User: The target is a bacterial pyridoxamine 5'-phosphate oxidase N-terminal domain-containing protein.

Target sequence: MTNNLSEIKLLLATKERPVAFLATVDNQGRPRVRPLNLMITPRGFYLATSRKSRKVAEVQNNSAVELVTLFPTEAGTGYLRLAGRAQEVKGEEKRHAVEETHYPVEVYWTGVEDPDLAVFRVDLERVEYIRPGEDDPLDVTPGFTEP

Starting minibinder: MEAKRKAIRAMVRLIREYAADVDEDNDLLHVVLDELYDIARKALDNGFSLEEAAERLEAAAKKYAAASPGEEERIESLVRRLREEGEDYLERNR

The predicted pose of the binder on its target:
């Protein structure tokens, strides 16, 4: 039981930016979903995207988000579901998120300080985990939101 | 060290040329470009064999080209160019 957080951290430590599916709420209250890189750091989970994108406008209007990423293995496919709020970060936190995940900023922008590069931290409210090979989701929120 | 940086800059330039025409809301193509960059860069950083790097680039191209109607030829062309840059770098450093 106490090894769930260690197991998840070990699994996540092998990935910098797995593809995740991000759900947002649009200005009509409807869900929207798309793939993007989930930026995984020791300090938290981040997203990077163009400020001009629809998803940024949606998050700025309603910060509620949820992400899911899948872990296919020989034992089966597990998943990690992250629910919370997207909060834009700037300055050193933005720079660290980009640098620690090797996000390819120069492919799209002039650099990390480019104002069109928007980076969000996911302030977690709920974390659910299904271990590969098992069926039961585990609420592992205390491991990610408690000191 | 300088040859590796030159190869990385060339790969970034190739991907950036493609990215310049991609709509900010085309999330799938952005994921594709990120993955292609990651594969190519990791091959240079970690010294993957030429066969292993080529296999990974081809697998990514096949997966995403089939899922990205109208972009198949551009994705295949980008992958070919990235492979050429990686192969040229590895050959010069043998």
């Amino acid at each position: 039981m106490t090894n769930n957080l260690s197991e998840i951290k070990l699994l996540l430590a092998t990935k910098e930016r797995p593809v995740a599916f991000l759900a947002t709420v649009d200005n009509q209250g409807r869900p929207r979903v798309r793939p993007l890189n989930l930026m995984i750091t020791p300090r938290g989970f981040y997203l990077a995207t163009s400020r001009k994108s629809r998803k940024v406008a949606e998050v700025q209007n309603n910060s509620a988000v949820e992400l899911v990423t899948l872990f296919p293995t020989e034992a089966g496919t597990g998943y990690l579901r992250l629910a919370g709020r997207a909060q834009e970060v700037k300055g050193e936190e933005k720079r660290h998120a980009v640098e620690e995940t090797h996000y390819p900023v120069e492919v799209y922008w002039t650099g990390v300080e480019d104002p069109d590069l928007a980076v969000f931290r996911v302030d977690l409210e709920r974390v659910e985990y299904i271990r590969p090979g098992e069926d039961d989701p585990l609420d592992v929120t205390p491991g990610f939101t408690e000191p | 060290m300088e040859a590796k940086r030159k190869a990385i800059r060339a790969m970034v330039r190739l991907i950036r040329e493609y990215a310049a025409d991609v709509d900010e809301d085309n999330d799938l193509l952005h994921v594709v470009l990120d993955e292609l960059y990651d594969i190519a860069r990791k091959a240079l950083d970690n010294g993957f064999s030429l066969e292993e790097a080529a296999e990974r680039l081809e697998a990514a191209a096949k997966k995403y080209a089939a899922a990205s109607p109208g972009e198949e030829e551009r994705i295949e062309s980008l992958v070919r160019r990235l492979r050429e840059e990686g192969e040229d770098y590895l050959e010069r450093n043998r």

Every structure and binding effect discussed here is a computed prediction, not a measurement.

Evaluate R16M with D34F in the binder: better, worse, or equivalent?

Expert: A far worse binder, by prediction. Binder Met16 still touches target Val107 but loses arginine's hydrogen bonds to the backbone of target Glu106 and Trp109. Binder Phe34 reaches more nonpolar surface, yet gives up aspartate's hydrogen bond to target Tyr108. The extra packing may not repay these losses. The starting design remains the parent.

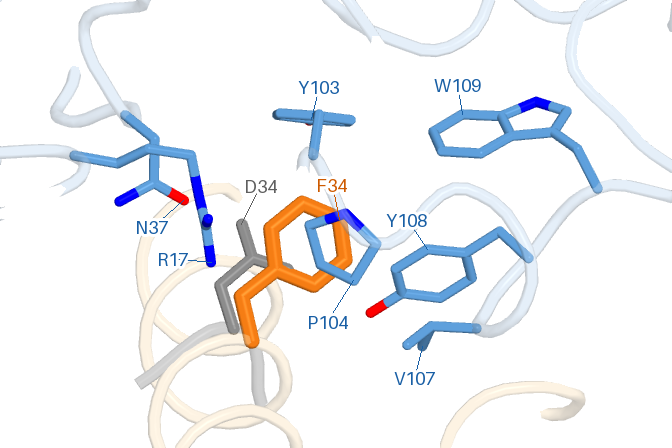
D34F is shown near target Tyr103, Val107 and Tyr108, with the old side chain gray, the new one orange and target residues blue. Here and below, any dashes link polar atoms that lie close in one sampled model; a bond that most other predictions lack is treated as absent in the text.

User: Is L33R with D34F tolerated without loss of affinity?

Expert: No, predicted affinity falls sharply. In the parent, binder Leu33 and Asp34 both contact target Tyr108. This candidate cannot be placed reliably on the target, so there are no new contacts to explain the loss.

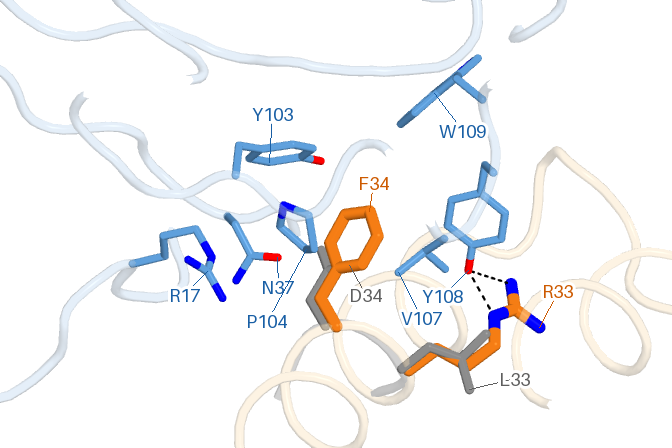
D34F and L33R are shown with target Asn37, Val107 and Tyr108.

User: Can V12R, A19F and D34Q be regarded as beneficial for engaging the target?

Expert: No, they are predicted to be strongly detrimental. Binder Arg12 forms a salt bridge with target Glu106, and binder Gln34 hydrogen-bonds to target Arg17, Asn37, Tyr103 and Tyr108. However, binder Phe19 loses alanine's contact with target Tyr108. The ring may be too bulky there, though its effect is not isolated.

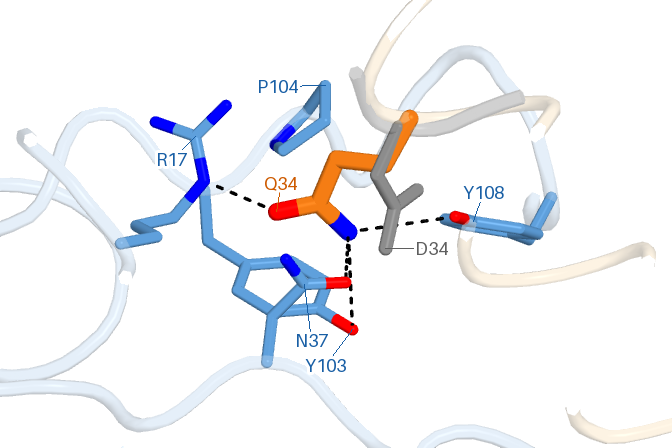
D34Q is shown with target Arg17, Asn37, Tyr103 and Tyr108.

User: Is the candidate with D25E and D34K a poorer binder than the parent?

Expert: No, it is modelled as about equivalent, and the parent stays. In the binder's loop, Glu25 keeps the hydrogen bond to the backbone of target Arg54. Binder Lys34 loses the bond to target Tyr108 but lies against that ring, Tyr103 and Pro104, which may compensate.

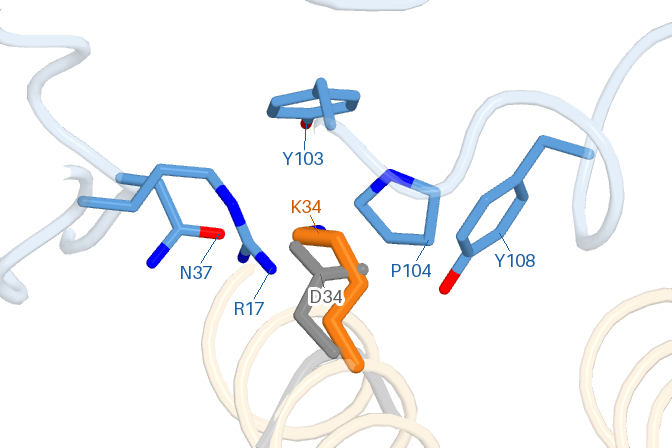
D34K is shown with target Tyr103, Pro104 and Tyr108.

User: Does D34N with L36F weaken binding?

Expert: No, it strengthens predicted binding, and this candidate becomes the parent. In the binder's second helix, Asp34 hydrogen-bonds only to target Tyr108, whereas Asn34 also bonds to target Asn37 and Tyr103. An amide can both donate and accept hydrogen bonds, which plausibly suits these neighbours. Binder Phe36 makes no lasting target contact, though an indirect contribution is possible.

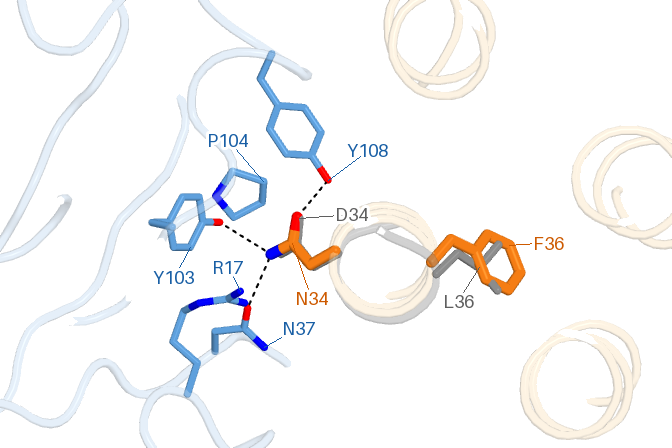
D34N and L36F are shown with target Asn37, Tyr103 and Tyr108.

User: Indicate whether V31L with E35R raises, lowers, or preserves binding.

Expert: It raises computed binding, and both substitutions are carried forward. Binder Leu31, in the second helix, keeps valine's contacts with target Val19, Pro35 and Leu36 and extends to Asn37, suggesting a better fit against these strands. Binder position 35 has no stable target contact before or after, so its share is unclear.

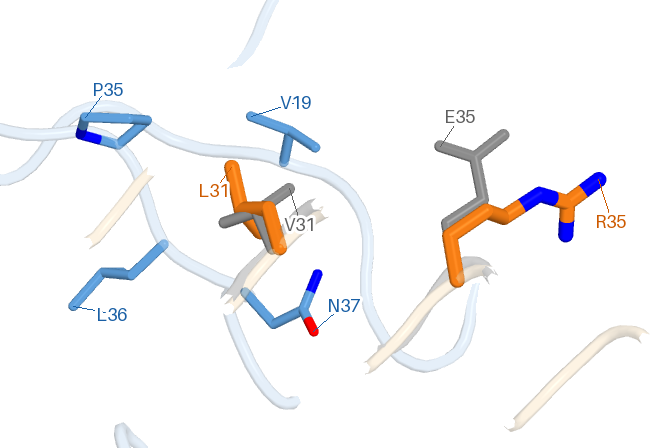
V31L and E35R are shown with target Val19, Pro35, Leu36 and Asn37.

User: Evaluate I15L with L33R: better, worse, or equivalent?

Expert: Far worse, according to the prediction. Binder Leu15 and Arg33 retain the contacts with target Val107 and Tyr108, respectively, but binder Arg16 and Ala19 lose packing against that same target helix. Binder Arg41 also approaches the like-charged target Arg17. A charge replacing leucine may unsettle this largely nonpolar patch, although I15L could contribute.

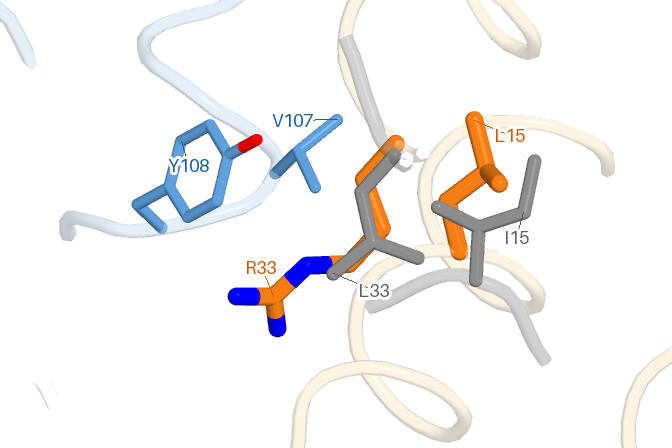
L33R and I15L are shown with target Val107 and Tyr108.

User: Is E24R with L31W tolerated without loss of affinity?

Expert: No, a large loss is expected. Binder Arg24 touches target Lys52 and Ser53 just as glutamate does. Binder Trp31 loses leucine's contact with target Pro35, and binder Asn34 loses its bond to target Tyr103. The large indole may displace neighbouring parts of the interface.

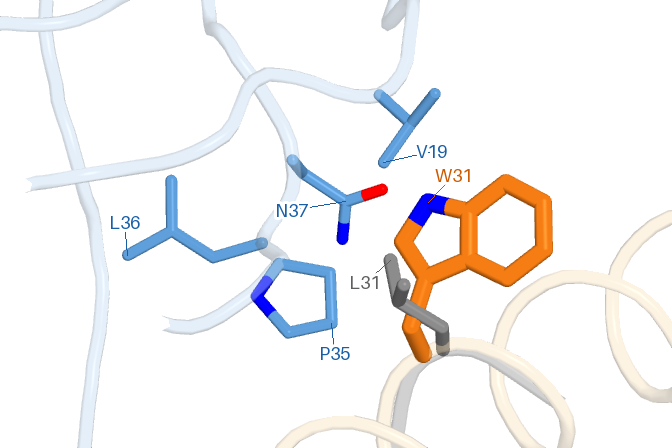
L31W is shown with target Val19, Pro35, Leu36 and Asn37.

User: Can V12I, I15M and N46E be regarded as beneficial?

Expert: Yes, they improve predicted binding, giving a new parent. In the binder's first helix, Ile12 rests against target Glu106, which valine only grazes, and Met15 maintains contact with target Val107. Binder Glu46 has no consistent target partner. Binder Arg41 gains a salt bridge to target Glu16 and contact with His102, despite nearing target Arg17. These adjustments may explain the gain, but no single substitution can be credited.

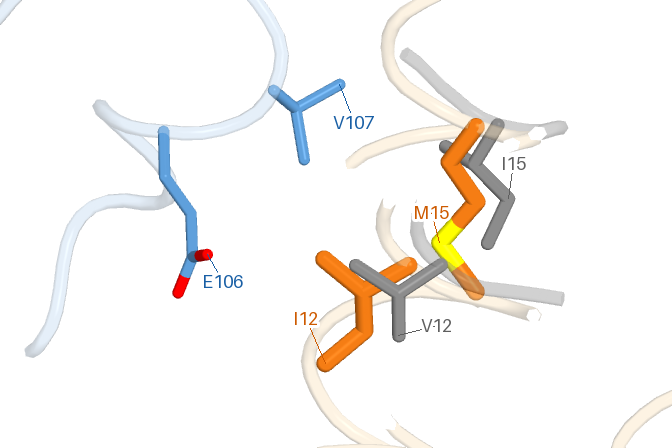
I15M and V12I are shown with target Glu106 and Val107.

User: Is the candidate with I12L, D25N and Y37Q a poorer binder than the parent?

Expert: Yes, it is modelled as much poorer. Binder Leu12 lets go of target Glu106, and the binder's neutral Asn25 loses the salt bridge to target Arg54. Binder Gln37 still touches target Pro104 and Val107 but lacks tyrosine's hydrogen bond to Glu106. Any of these losses could matter.

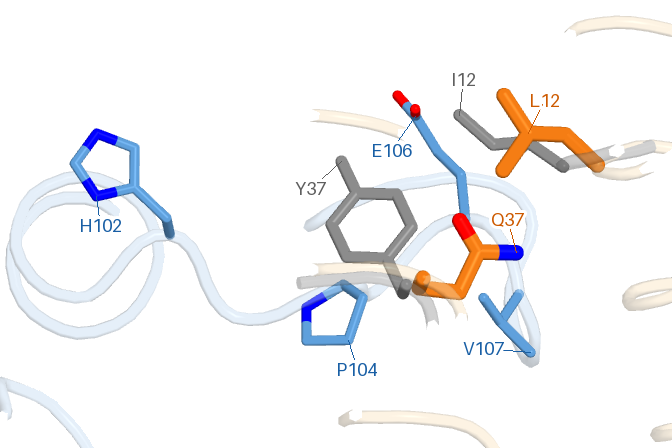
Y37Q and I12L are shown with target Pro104, Glu106 and Val107.

User: Does A19L with D38E weaken binding?

Expert: Yes, predicted binding weakens greatly. Binder Asp38 forms a salt bridge with target Arg17, while the longer Glu38 hardly meets it, so matching the charge seems insufficient. Binder Leu19 contacts target Val107 and Tyr108 as alanine does, though its bulk might shift the first helix.

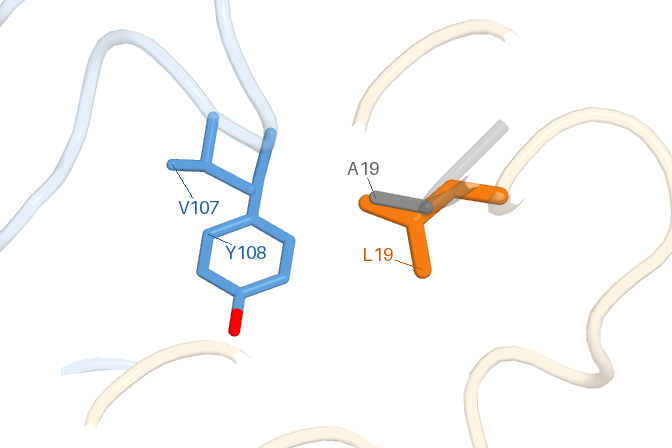
A19L is shown with target Val107 and Tyr108.

User: Indicate whether E24K with L31T raises, lowers, or preserves binding.

Expert: It roughly preserves computed binding, and the parent is retained. Binder Lys24 touches target Ser50 instead of Lys52 and Ser53. Binder Thr31 keeps target Val19 but no longer reaches Pro35, Leu36 or Asn37. The contacts do not explain why this costs so little.

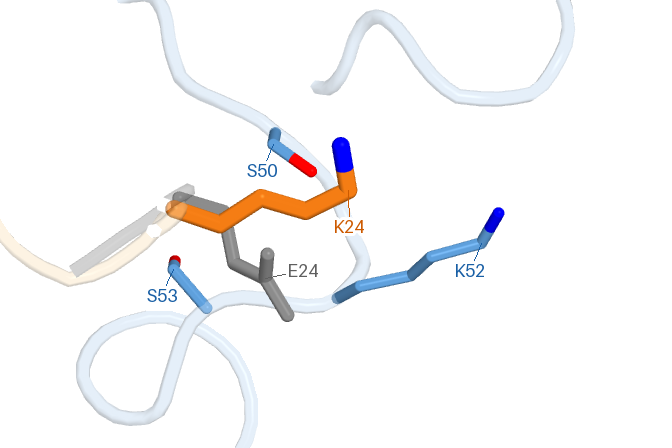
E24K is shown with target Ser50, Lys52 and Ser53.

User: Evaluate R16M with N34Q: better, worse, or equivalent?

Expert: A worse binder, by prediction. Binder Gln34 keeps asparagine's hydrogen-bond partners, but binder Met16 cannot bond to the backbone of target Glu106. Binder Ile12, Met15 and Ala19 also lose contacts. Either the missing arginine or the longer amide could loosen the first helix's fit.

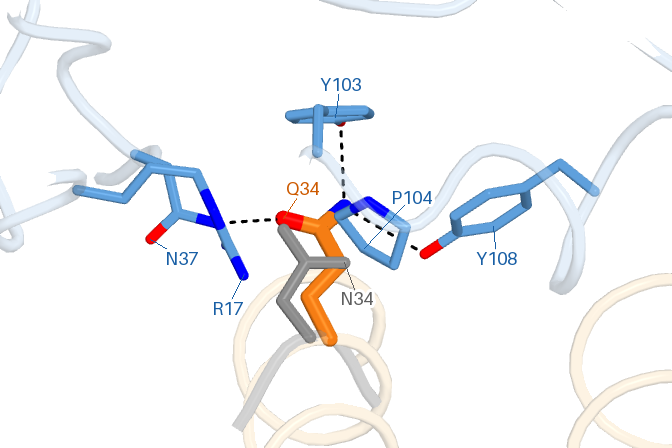
N34Q is shown with target Asn37, Tyr103 and Tyr108.

User: Is L33I with N34Q tolerated without loss of affinity?

Expert: No, modelled affinity drops. Binder Ile33 only brushes target Val107 and Tyr108, whereas leucine sits against Tyr108. Binder Gln34 bonds to target Tyr103 and Tyr108 but misses Asn37. Both substitutions conserve chemistry, which suggests that branching or length matters here.

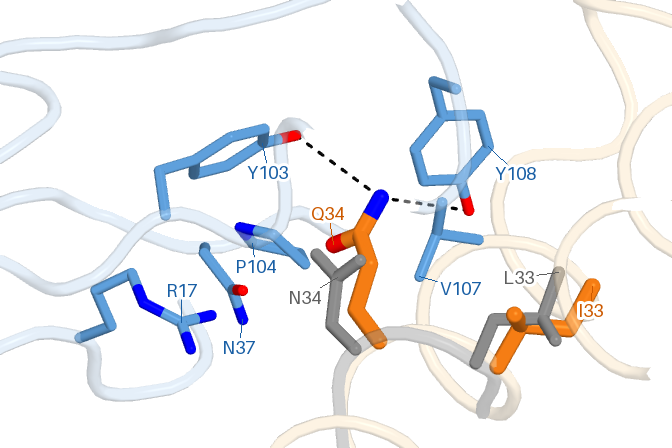
N34Q and L33I are shown with target Asn37, Val107 and Tyr108.

User: Can E24P with N34D be regarded as beneficial?

Expert: No, the pair is predicted to be detrimental. Binder Pro24 maintains the contacts with target Lys52 and Ser53. Binder Asp34 bonds to target Tyr108 but loses Asn37 and Tyr103. This mirrors the earlier gain with asparagine, although proline may also constrain the loop.

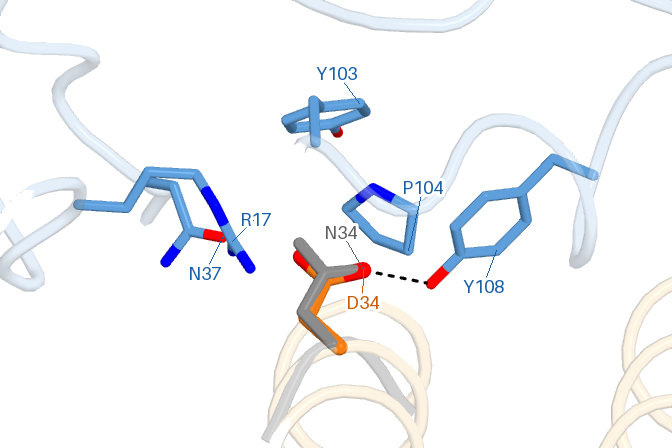
N34D is shown with target Asn37, Tyr103 and Tyr108.

User: Is the candidate with D25L and Y37Q a poorer binder than the parent?

Expert: Yes, far poorer in the prediction. It removes binder Asp25, which pairs with target Arg54, and binder Tyr37, which hydrogen-bonds to target Glu106. No trustworthy arrangement of the complex emerges, so blaming those losses is only an inference.

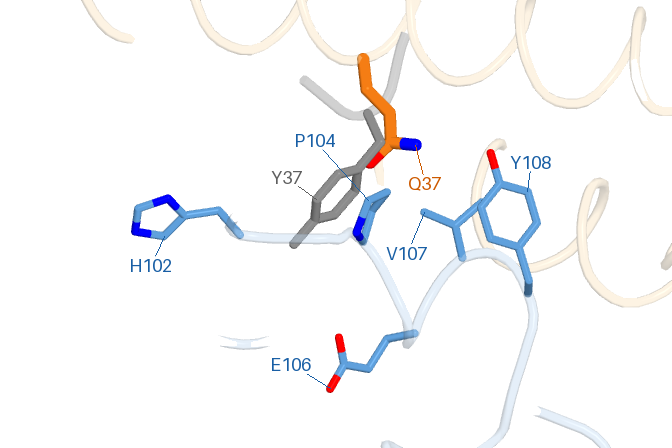
Y37Q is shown with target Pro104, Glu106 and Val107.

User: Do E24A, D27I and H30I weaken binding?

Expert: Yes, computed binding is much weaker. Binder Ala24 loses contact with target Lys52 and Ser53, and binder Ile27 cannot replace aspartate's salt bridge to target Lys55. Binder Ile30 scarcely reaches target Tyr108, and the backbone hydrogen bond seen with histidine disappears. This stretch appears to need some of its polar interactions.

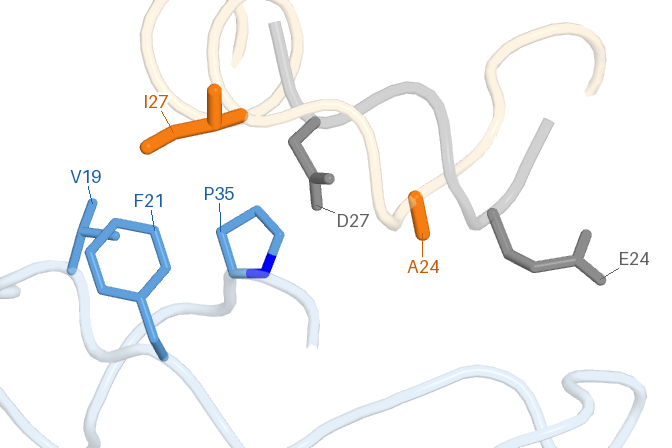
D27I and E24A are shown with target Val19, Phe21 and Pro35, with the old binder laid onto the new pose.

User: Which design is best overall?

Expert: The parent carrying V12I, I15M, V31L, D34N, E35R, L36F and N46E. It is predicted to bind far better than the starting design, with a confidently modelled interface.

Its sequence: MEAKRKAIRAMIRLMREYAADVDEDNDLLHLVLNRFYDIARKALDEGFSLEEAAERLEAAAKKYAAASPGEEERIESLVRRLREEGEDYLERNR

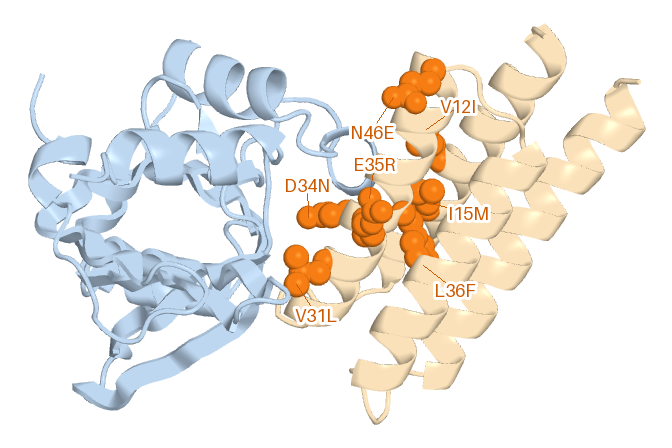
The whole complex is shown with the target pale blue, the binder pale orange and side chains that differ from the start as orange spheres.

User: What does this target want from a binder?

Expert: The predictions favor close packing around target Glu106, Val107 and Tyr108. The binder's first helix supplies the nonpolar Ile12 and Met15, a small Ala19, and Arg16 to hydrogen-bond to the target backbone. Its second helix adds His30, Leu33 and the aromatic Tyr37. At binder position 34, they favor the short amide of asparagine, linking target Asn37, Tyr103 and Tyr108. A medium-sized Leu31 on the binder covers the strands around target Pro35, although threonine is tolerated alongside E24K.

Around this core, they favor complementary charges: binder Asp25, Asp27 and Asp38 meet target Arg54, Lys55 and Arg17, respectively, and binder Arg41 meets target Glu16.

They disfavor candidates with bulky residues at binder position 19, tryptophan at 31, arginine or isoleucine at 33, or phenylalanine or glutamine at 34. The same goes for removing the charge of binder Asp25 or Asp27, lengthening Asp38, or replacing Arg16, His30 or Tyr37. Because the substitutions always come in groups, each preference at a single position remains an inference.